# Shaping a Minibinder for UPF0102 Protein BXY64_3241

The starting design is an 89-residue minibinder that rests three helices against its target, the Bacteroidota UPF0102 protein BXY64_3241.

Target sequence: MAKHNELGKLGEDLAVKHLIGLGYQILNRNWIYQKKELDVVALKDDFLVVVEVKSRSTDYFEHPADAITLSKIKLLVKATQAYVDLKEIKQEVRFDVVSVIKKGEKYVIEHIEDAFIAPVD

Starting binder: MSYEELLERRKEASRKVMSAMEEIRENGSKEEYHAAWDVFLEVNKKMRALQKEVRENPDLSDEEAARRFAEIEEEGFFRVAEELAEIRQ

A model of the two together, with the target as the first chain:
């Protein structure tokens, strides 16, 4: 689900800049394999970190549940398993959510580290 | 219990969590859905702490660590499913 518009592209760039500033090593952006998609894949503190990026022009989503759904979590798990298998990843997997919120002419970044341990299926 | 049986139980726990969260999303209030997420996140935090202890334990083989990870997740997700059922009572 890598839909791109101007806000979405800028939001992802801002998210990546934020992650790099915190010492994340970016491995992939917009990784697509057999219709499986990951927004950002990075390394941090001996974790493979899968980062879901959400771009919004309002901030009415103040709860983690408002930023990501269980349906999306299921898709992320499947895509991450494919990534891990294909790249032969040895690191433990962690999921982060980064929300980039446009407030007028400014952007606010909300970063939830280790947002969930995905139920496996 | 064999490792394969443990993985099947973890899969069952995961299905129960997903089913309960979907029911609450579809049929519950926004407040109930946020409460369900708070339960999920709090149990995840506890599971992560236990998994960190396993990862840092030099006395465990890779196989023992993998089994402990699966046990932690199986127990944690059944706990989530149990607590989610109580939200809807």
């Amino acid at each position: 689900m890598a839909k791109h518009n101007e806000l979405g592209k800028l939001g992802e760039d801002l998210a990546v800049k934020h992650l790099i500033g915190l010492g994340y090593q970016i491995l992939n952006r917009n990784w697509i394999y057999q219709k499986k998609e990951l927004d950002v894949v990075a390394l941090k503190d001996d974790f493979l970190v899968v980062v879901e990026v959400k771009s919004r022009s309002t901030d009415y989503f103040e709860h983690p549940a408002d930023a990501i759904t269980l349906s999306k979590i299921k898709l992320l798990v499947k895509a991450t398993q494919a990534y891990v298998d294909l790249k032969e990843i040895k690191q433990e997997v962690r999921f982060d959510v980064v929300s980039v919120i446009k407030k007028g002419e400014k952007y606010v970044i909300e970063h939830i580290e280790d947002a969930f341990i995905a139920p496996v299926d | 219990m064999s490792y394969e049986e443990l993985l099947e139980r973890r899969k069952e726990a995961s299905r129960k969590v997903m089913s309960a969260m979907e029911e609450i999303r579809e049929n519950g209030s926004k407040e109930e859905y946020h409460a369900a997420w708070d339960v999920f996140l709090e149990v995840n935090k506890k599971m992560r702490a236990l998994q960190k202890e396993v990862r840092e334990n030099p006395d465990l083989s890779d196989e023992e660590a993998a089994r402990r990870f699966a046990e932690i997740e199986e127990e944690g997700f059944f706990r989530v499913a149990e607590e989610l059922a109580e939200i809807r009572q």

Helix 2 supplies most of the interface, reaching from target H63 and D66 to target E92, D114 and I117. Helix 1 meets target L70, K74 and the end of the target's C-terminal loop, while helix 3 adds a little packing. Residues belong to the binder unless marked as the target's.

All structures and binding outcomes here are computed, with none measured by experiment. Each step makes a substitution in the template, the best design so far, and is compared with it.

## Step 1: D38F

D38 in helix 2 hydrogen-bonds to target H63. What does phenylalanine do here?

Prediction: Predicted affinity is lower, and the template stays. The variant has no reliable placement on the target. Phenylalanine cannot supply aspartate's hydrogen bond or charge, which may explain the loss.

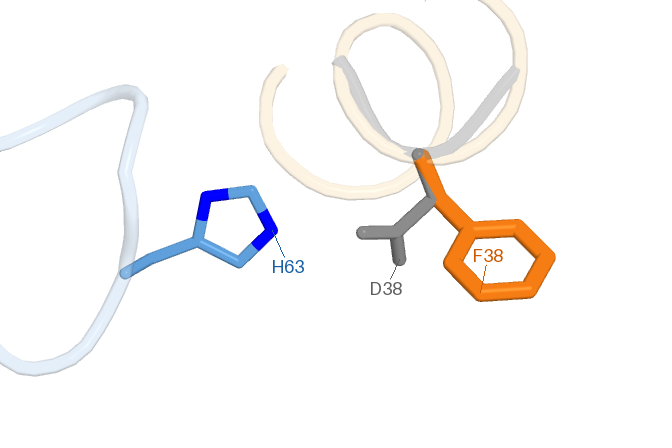
D38F overlaid on the template's pose near target H63, with the old side chain gray, the new one orange and target residues blue. In every panel, a dashed line is a polar contact in that particular model; only those that persist from model to model count as bonds in the text.

## Step 2: N44A

N44, midway along helix 2, lies against target I117. How does the smaller alanine fare?

Prediction: Predicted binding is greatly improved, and this becomes the template. A44 still touches target I117, while S14 and F77 gain contact with target V120. A methyl group probably suits the nonpolar isoleucine better than a polar amide does, and may let the target loop settle closer.

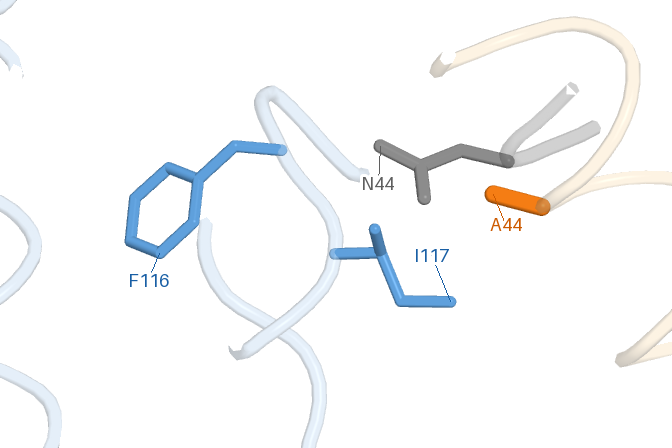
N44A beside target F116 and I117.

## Step 3: H34Q

H34 in helix 2 rests on target H63 and hydrogen-bonds to target D66. What happens with glutamine?

Prediction: Predicted affinity decreases sharply, so H34 stays. No dependable bound arrangement emerges. Glutamine can form hydrogen bonds, but perhaps cannot serve both partners as the flat histidine ring does.

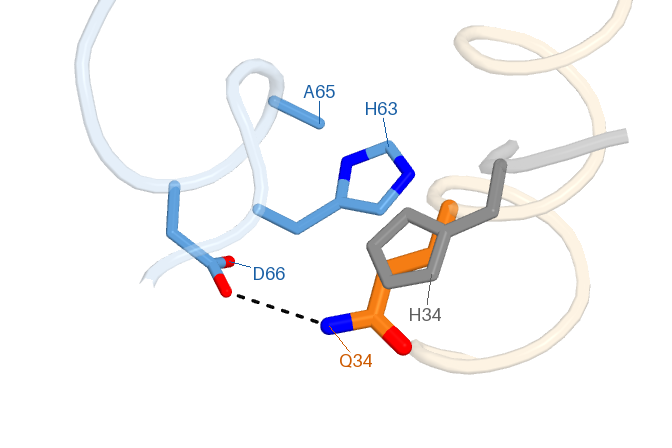
H34Q with target H63, A65 and D66.

## Step 4: R48L

R48 in helix 2 forms salt bridges with target E92 and D114, hydrogen-bonds to the backbone of target V93 and touches target F47. How does leucine compare?

Prediction: The variant is a much poorer predicted binder and is discarded. Its position on the target is uncertain. Leucine offers neither charge nor side-chain hydrogen bonds, so the polar network is presumably lost.

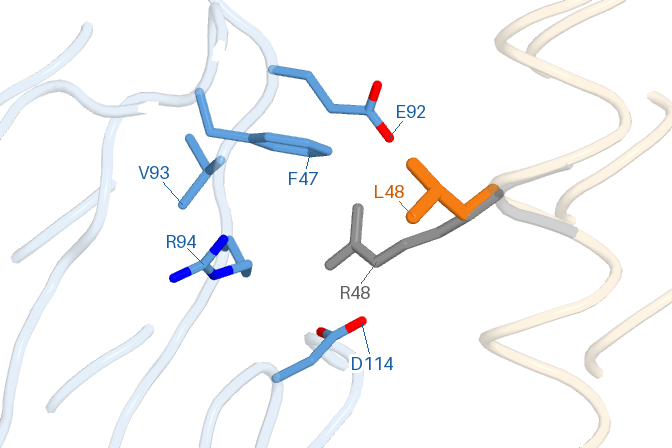
R48L overlaid on the template's pose, with target F47, E92, V93, R94 and D114.

## Step 5: R10H

R10 in helix 1 leans on target V120. What is the effect of histidine?

Prediction: Predicted binding is strongly reduced, and R10 remains. The complex cannot be modelled with confidence. Histidine may lack the reach or charge to suit the target's acidic tail, though one packing contact hardly explains so large an effect.

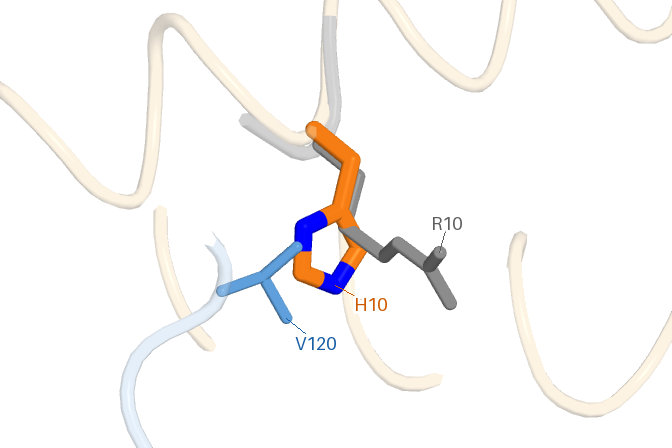
R10H overlaid on the template's pose, beside target V120.

## Step 6: W37M

W37 in helix 2 touches target H63, A65, I68, L70 and I73 and hydrogen-bonds to the backbone of target A115. What follows from placing methionine here?

Prediction: Predicted affinity is far lower, and the template stands. The model finds no convincing fit. A slim, flexible chain probably cannot cover the same surface as tryptophan's broad rings.

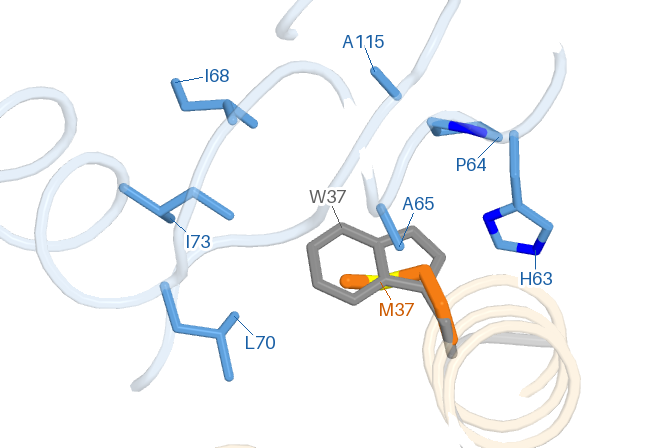
W37M among target H63, P64, A65, I68, L70, I73 and A115.

## Step 7: F69K

F69 in helix 3 has no consistent target contact in the current template. What does lysine change?

Prediction: Predicted affinity increases, and K69 is carried forward. It forms a salt bridge with target E92, suggesting that a long, positive side chain can exploit an acid that phenylalanine cannot.

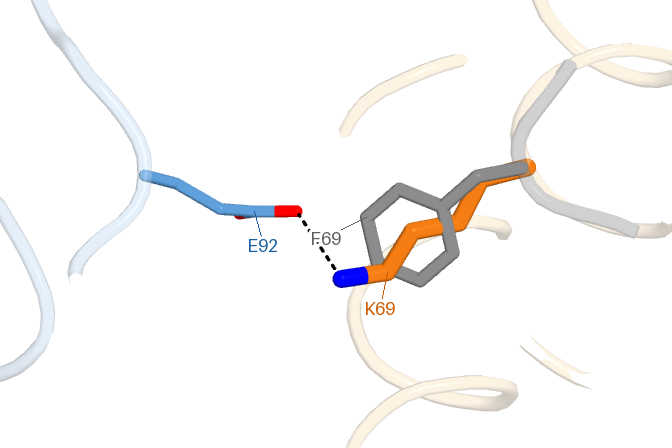
F69K near target E92.

## Step 8: Q51Y

Q51 in helix 2 only grazes target E92. How does tyrosine perform?

Prediction: The variant is a better predicted binder and becomes the template. Y51 lies against target E92 and I117. Its ring likely provides a packing surface that glutamine lacks.

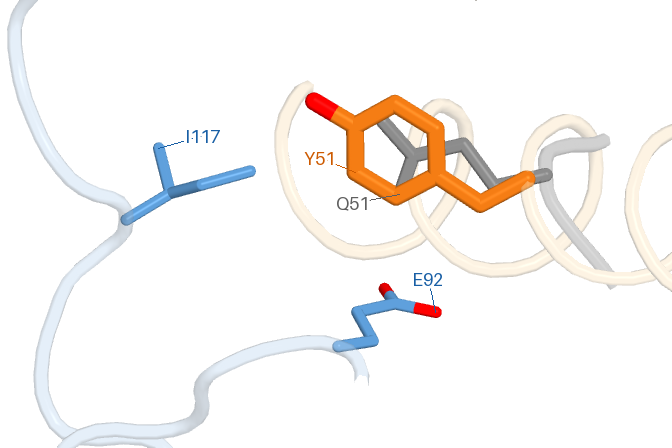
Q51Y with target E92 and I117.

## Step 9: W37F

W37 contacts target H63, A65, I68, L70 and I73. What happens with a smaller aromatic, phenylalanine?

Prediction: Predicted binding is reduced, so W37 is retained. F37 keeps only target H63 and A65, although F77 gains target I117. Losing three hydrophobic partners is the likely cost in this template.

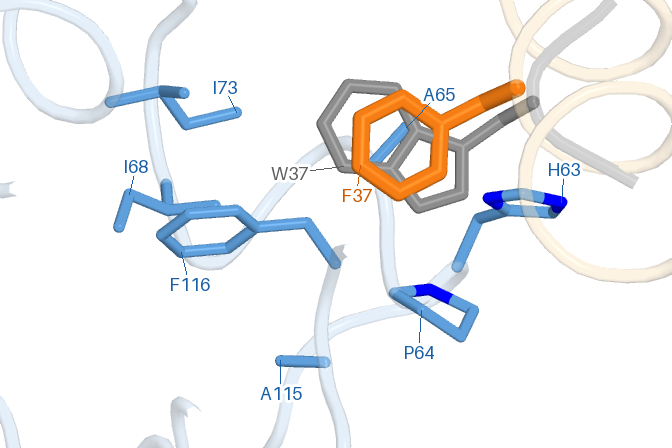
W37F among target H63, P64, A65, I68, I73, A115 and F116.

## Step 10: Y51H

Y51 sits against target E92 and I117. What difference does histidine make?

Prediction: Predicted binding is essentially unchanged, and the template keeps Y51. H51 touches and hydrogen-bonds to target E92 but leaves target I117, which F77 picks up. M18 loses target K74. These gains and losses plausibly cancel.

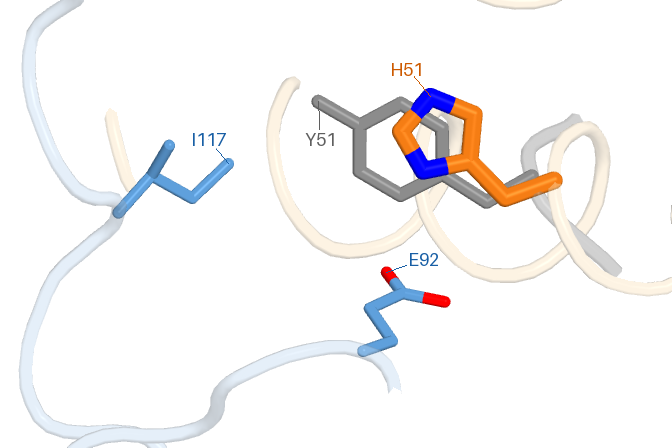
Y51H with target E92 and I117.

## Step 11: R48W

R48 still bridges target E92 and D114, bonds to the backbone of target V93 and touches target F47. How does tryptophan fare?

Prediction: Predicted affinity decreases steeply, so R48 stays. No trustworthy binding position is found. Together with leucine, this suggests that hydrophobic bulk cannot replace arginine's charge and hydrogen bonding.

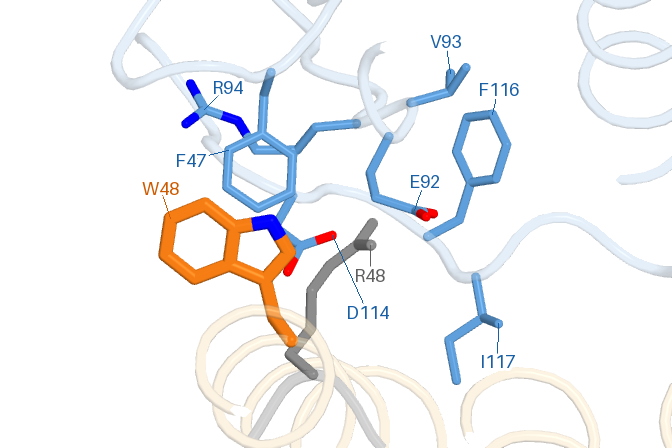
R48W overlaid on the template's pose, with target F47, E92, V93, R94, D114, F116 and I117.

## Step 12: D38S

D38 hydrogen-bonds to target H63. What results from a small, polar serine?

Prediction: Predicted affinity is much lower, and the substitution is dropped. S38 still hydrogen-bonds to target H63, while E22 loses contact with target L70. These contacts do not explain the size of the loss. Both serine and phenylalanine remove a negative charge, so that charge may matter.

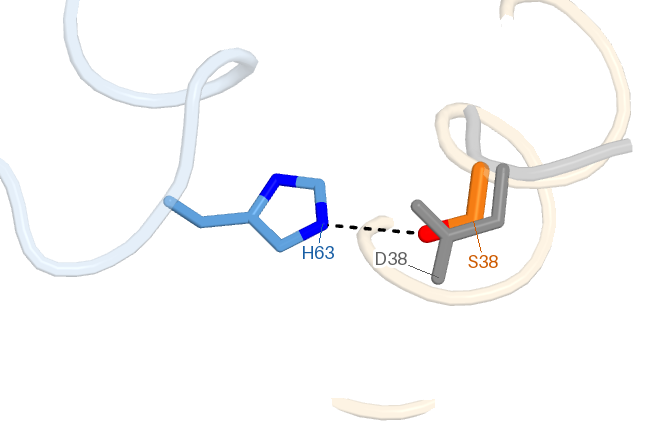
D38S beside target H63.

## Step 13: F40M

F40 in helix 2 now rests on target I117. What does methionine do in its place?

Prediction: Predicted affinity is higher, and M40 joins the template. It keeps the contact with target I117. Y33 gains target L70, and F77 gains target I117 as Y51 loses it. A flexible chain may let the surrounding residues fit more comfortably.

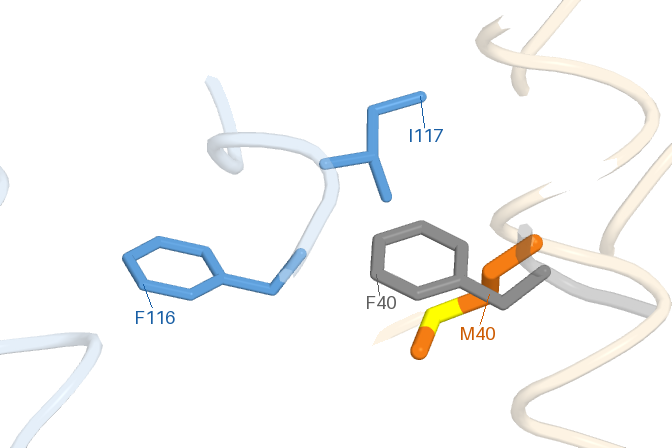
F40M beside target F116 and I117.

## Step 14: W37F

With M40 present, W37 touches target H63, P64, A65, I68 and I73 and hydrogen-bonds to the backbone of target A115. How does phenylalanine compare in this template?

Prediction: Predicted affinity is about the same, and W37 stays. F37 meets target H63, A65 and F116, and D38 adds packing against target H63. Only F40M separates this template from that of step 9, so methionine may allow compensating contacts around the smaller ring.

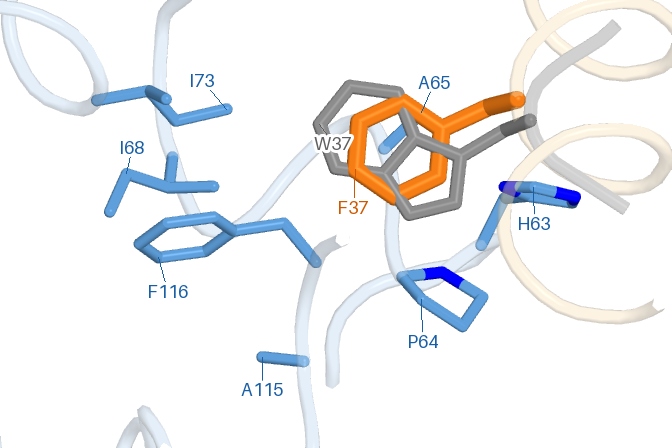
W37F among target H63, P64, A65, I68, I73, A115 and F116.

## Step 15: E32Q

E32 in helix 2 makes no lasting contact with the target. What happens when glutamine removes its charge?

Prediction: Predicted binding is effectively unchanged, and the template keeps E32. Q32 also lacks a steady partner, so this charge probably matters little to the interface.

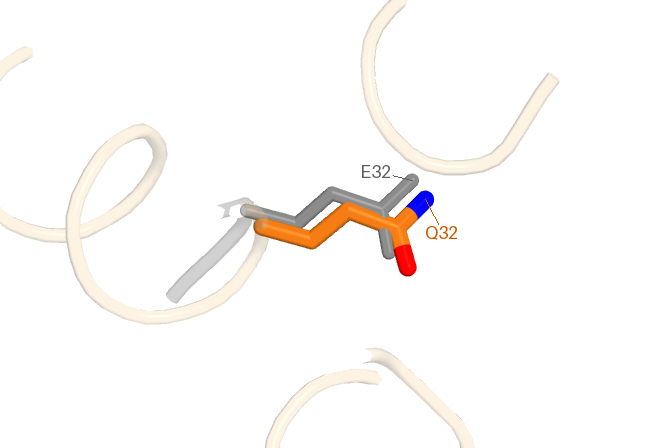
E32Q, with no target residue close enough to be drawn.

## Step 16: L41Y

L41 in helix 2 lightly brushes target D114, A115 and F116. What is the effect of the larger tyrosine?

Prediction: The variant is a far poorer predicted binder and is set aside. Y41 only skims target E113, D114 and A115. Meanwhile, Y33 loses target L70, and W37 loses target P64 and its hydrogen bond to target A115. The added bulk probably disturbs neighbouring contacts without making useful ones.

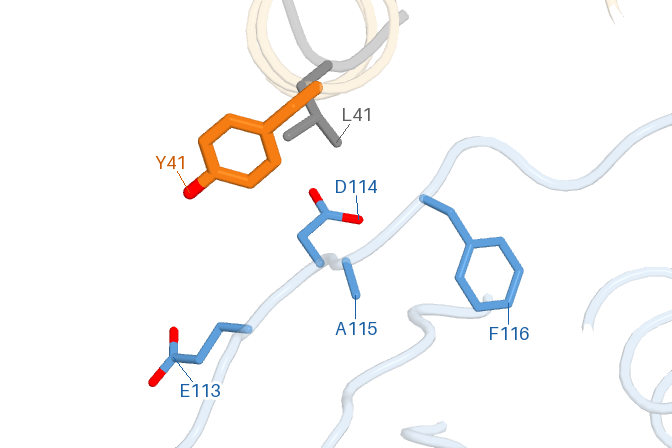
L41Y with target E113, D114, A115 and F116.

## The resulting design

The best design is the template from step 13, carrying F40M+N44A+Q51Y+F69K. Its predicted affinity is much higher than the starting design's, and its interface is modelled with confidence.

Final binder: MSYEELLERRKEASRKVMSAMEEIRENGSKEEYHAAWDVMLEVAKKMRALYKEVRENPDLSDEEAARRKAEIEEEGFFRVAEELAEIRQ

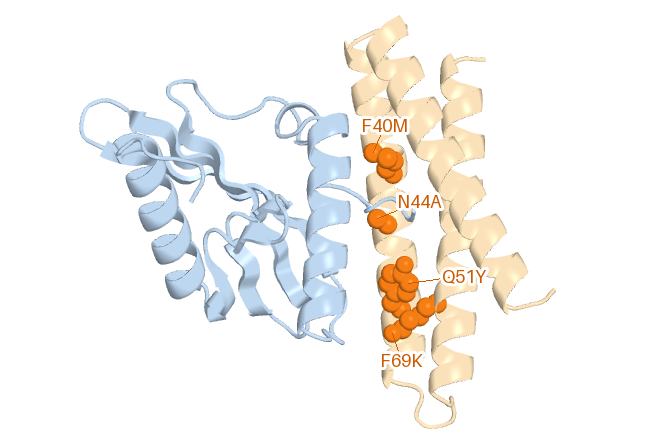
The whole final complex, with the target pale blue, the binder pale orange and the side chains of F40M+N44A+Q51Y+F69K as orange spheres.

## What this target wants

The predictions favor an interface carried by helix 2. Around target H63, they favor histidine at 34, aspartate at 38 and an aromatic at 37, where phenylalanine matches tryptophan only with M40 present. Against target I117, they favor small alanine at 44 and flexible methionine at 40, alongside the nonpolar M47 and F77.

Near target E92 and D114, they favor arginine at 48 and a tyrosine or histidine ring at 51. Lysine at 69 also improves predicted binding, although its salt bridge is not a steady feature of the final model. On helix 1, arginine at 10 is preferred over histidine beside target V120.

The predictions argue against hydrophobic replacements at 48, neutral ones at 38, glutamine at 34, methionine at 37 and a bulky tyrosine at 41.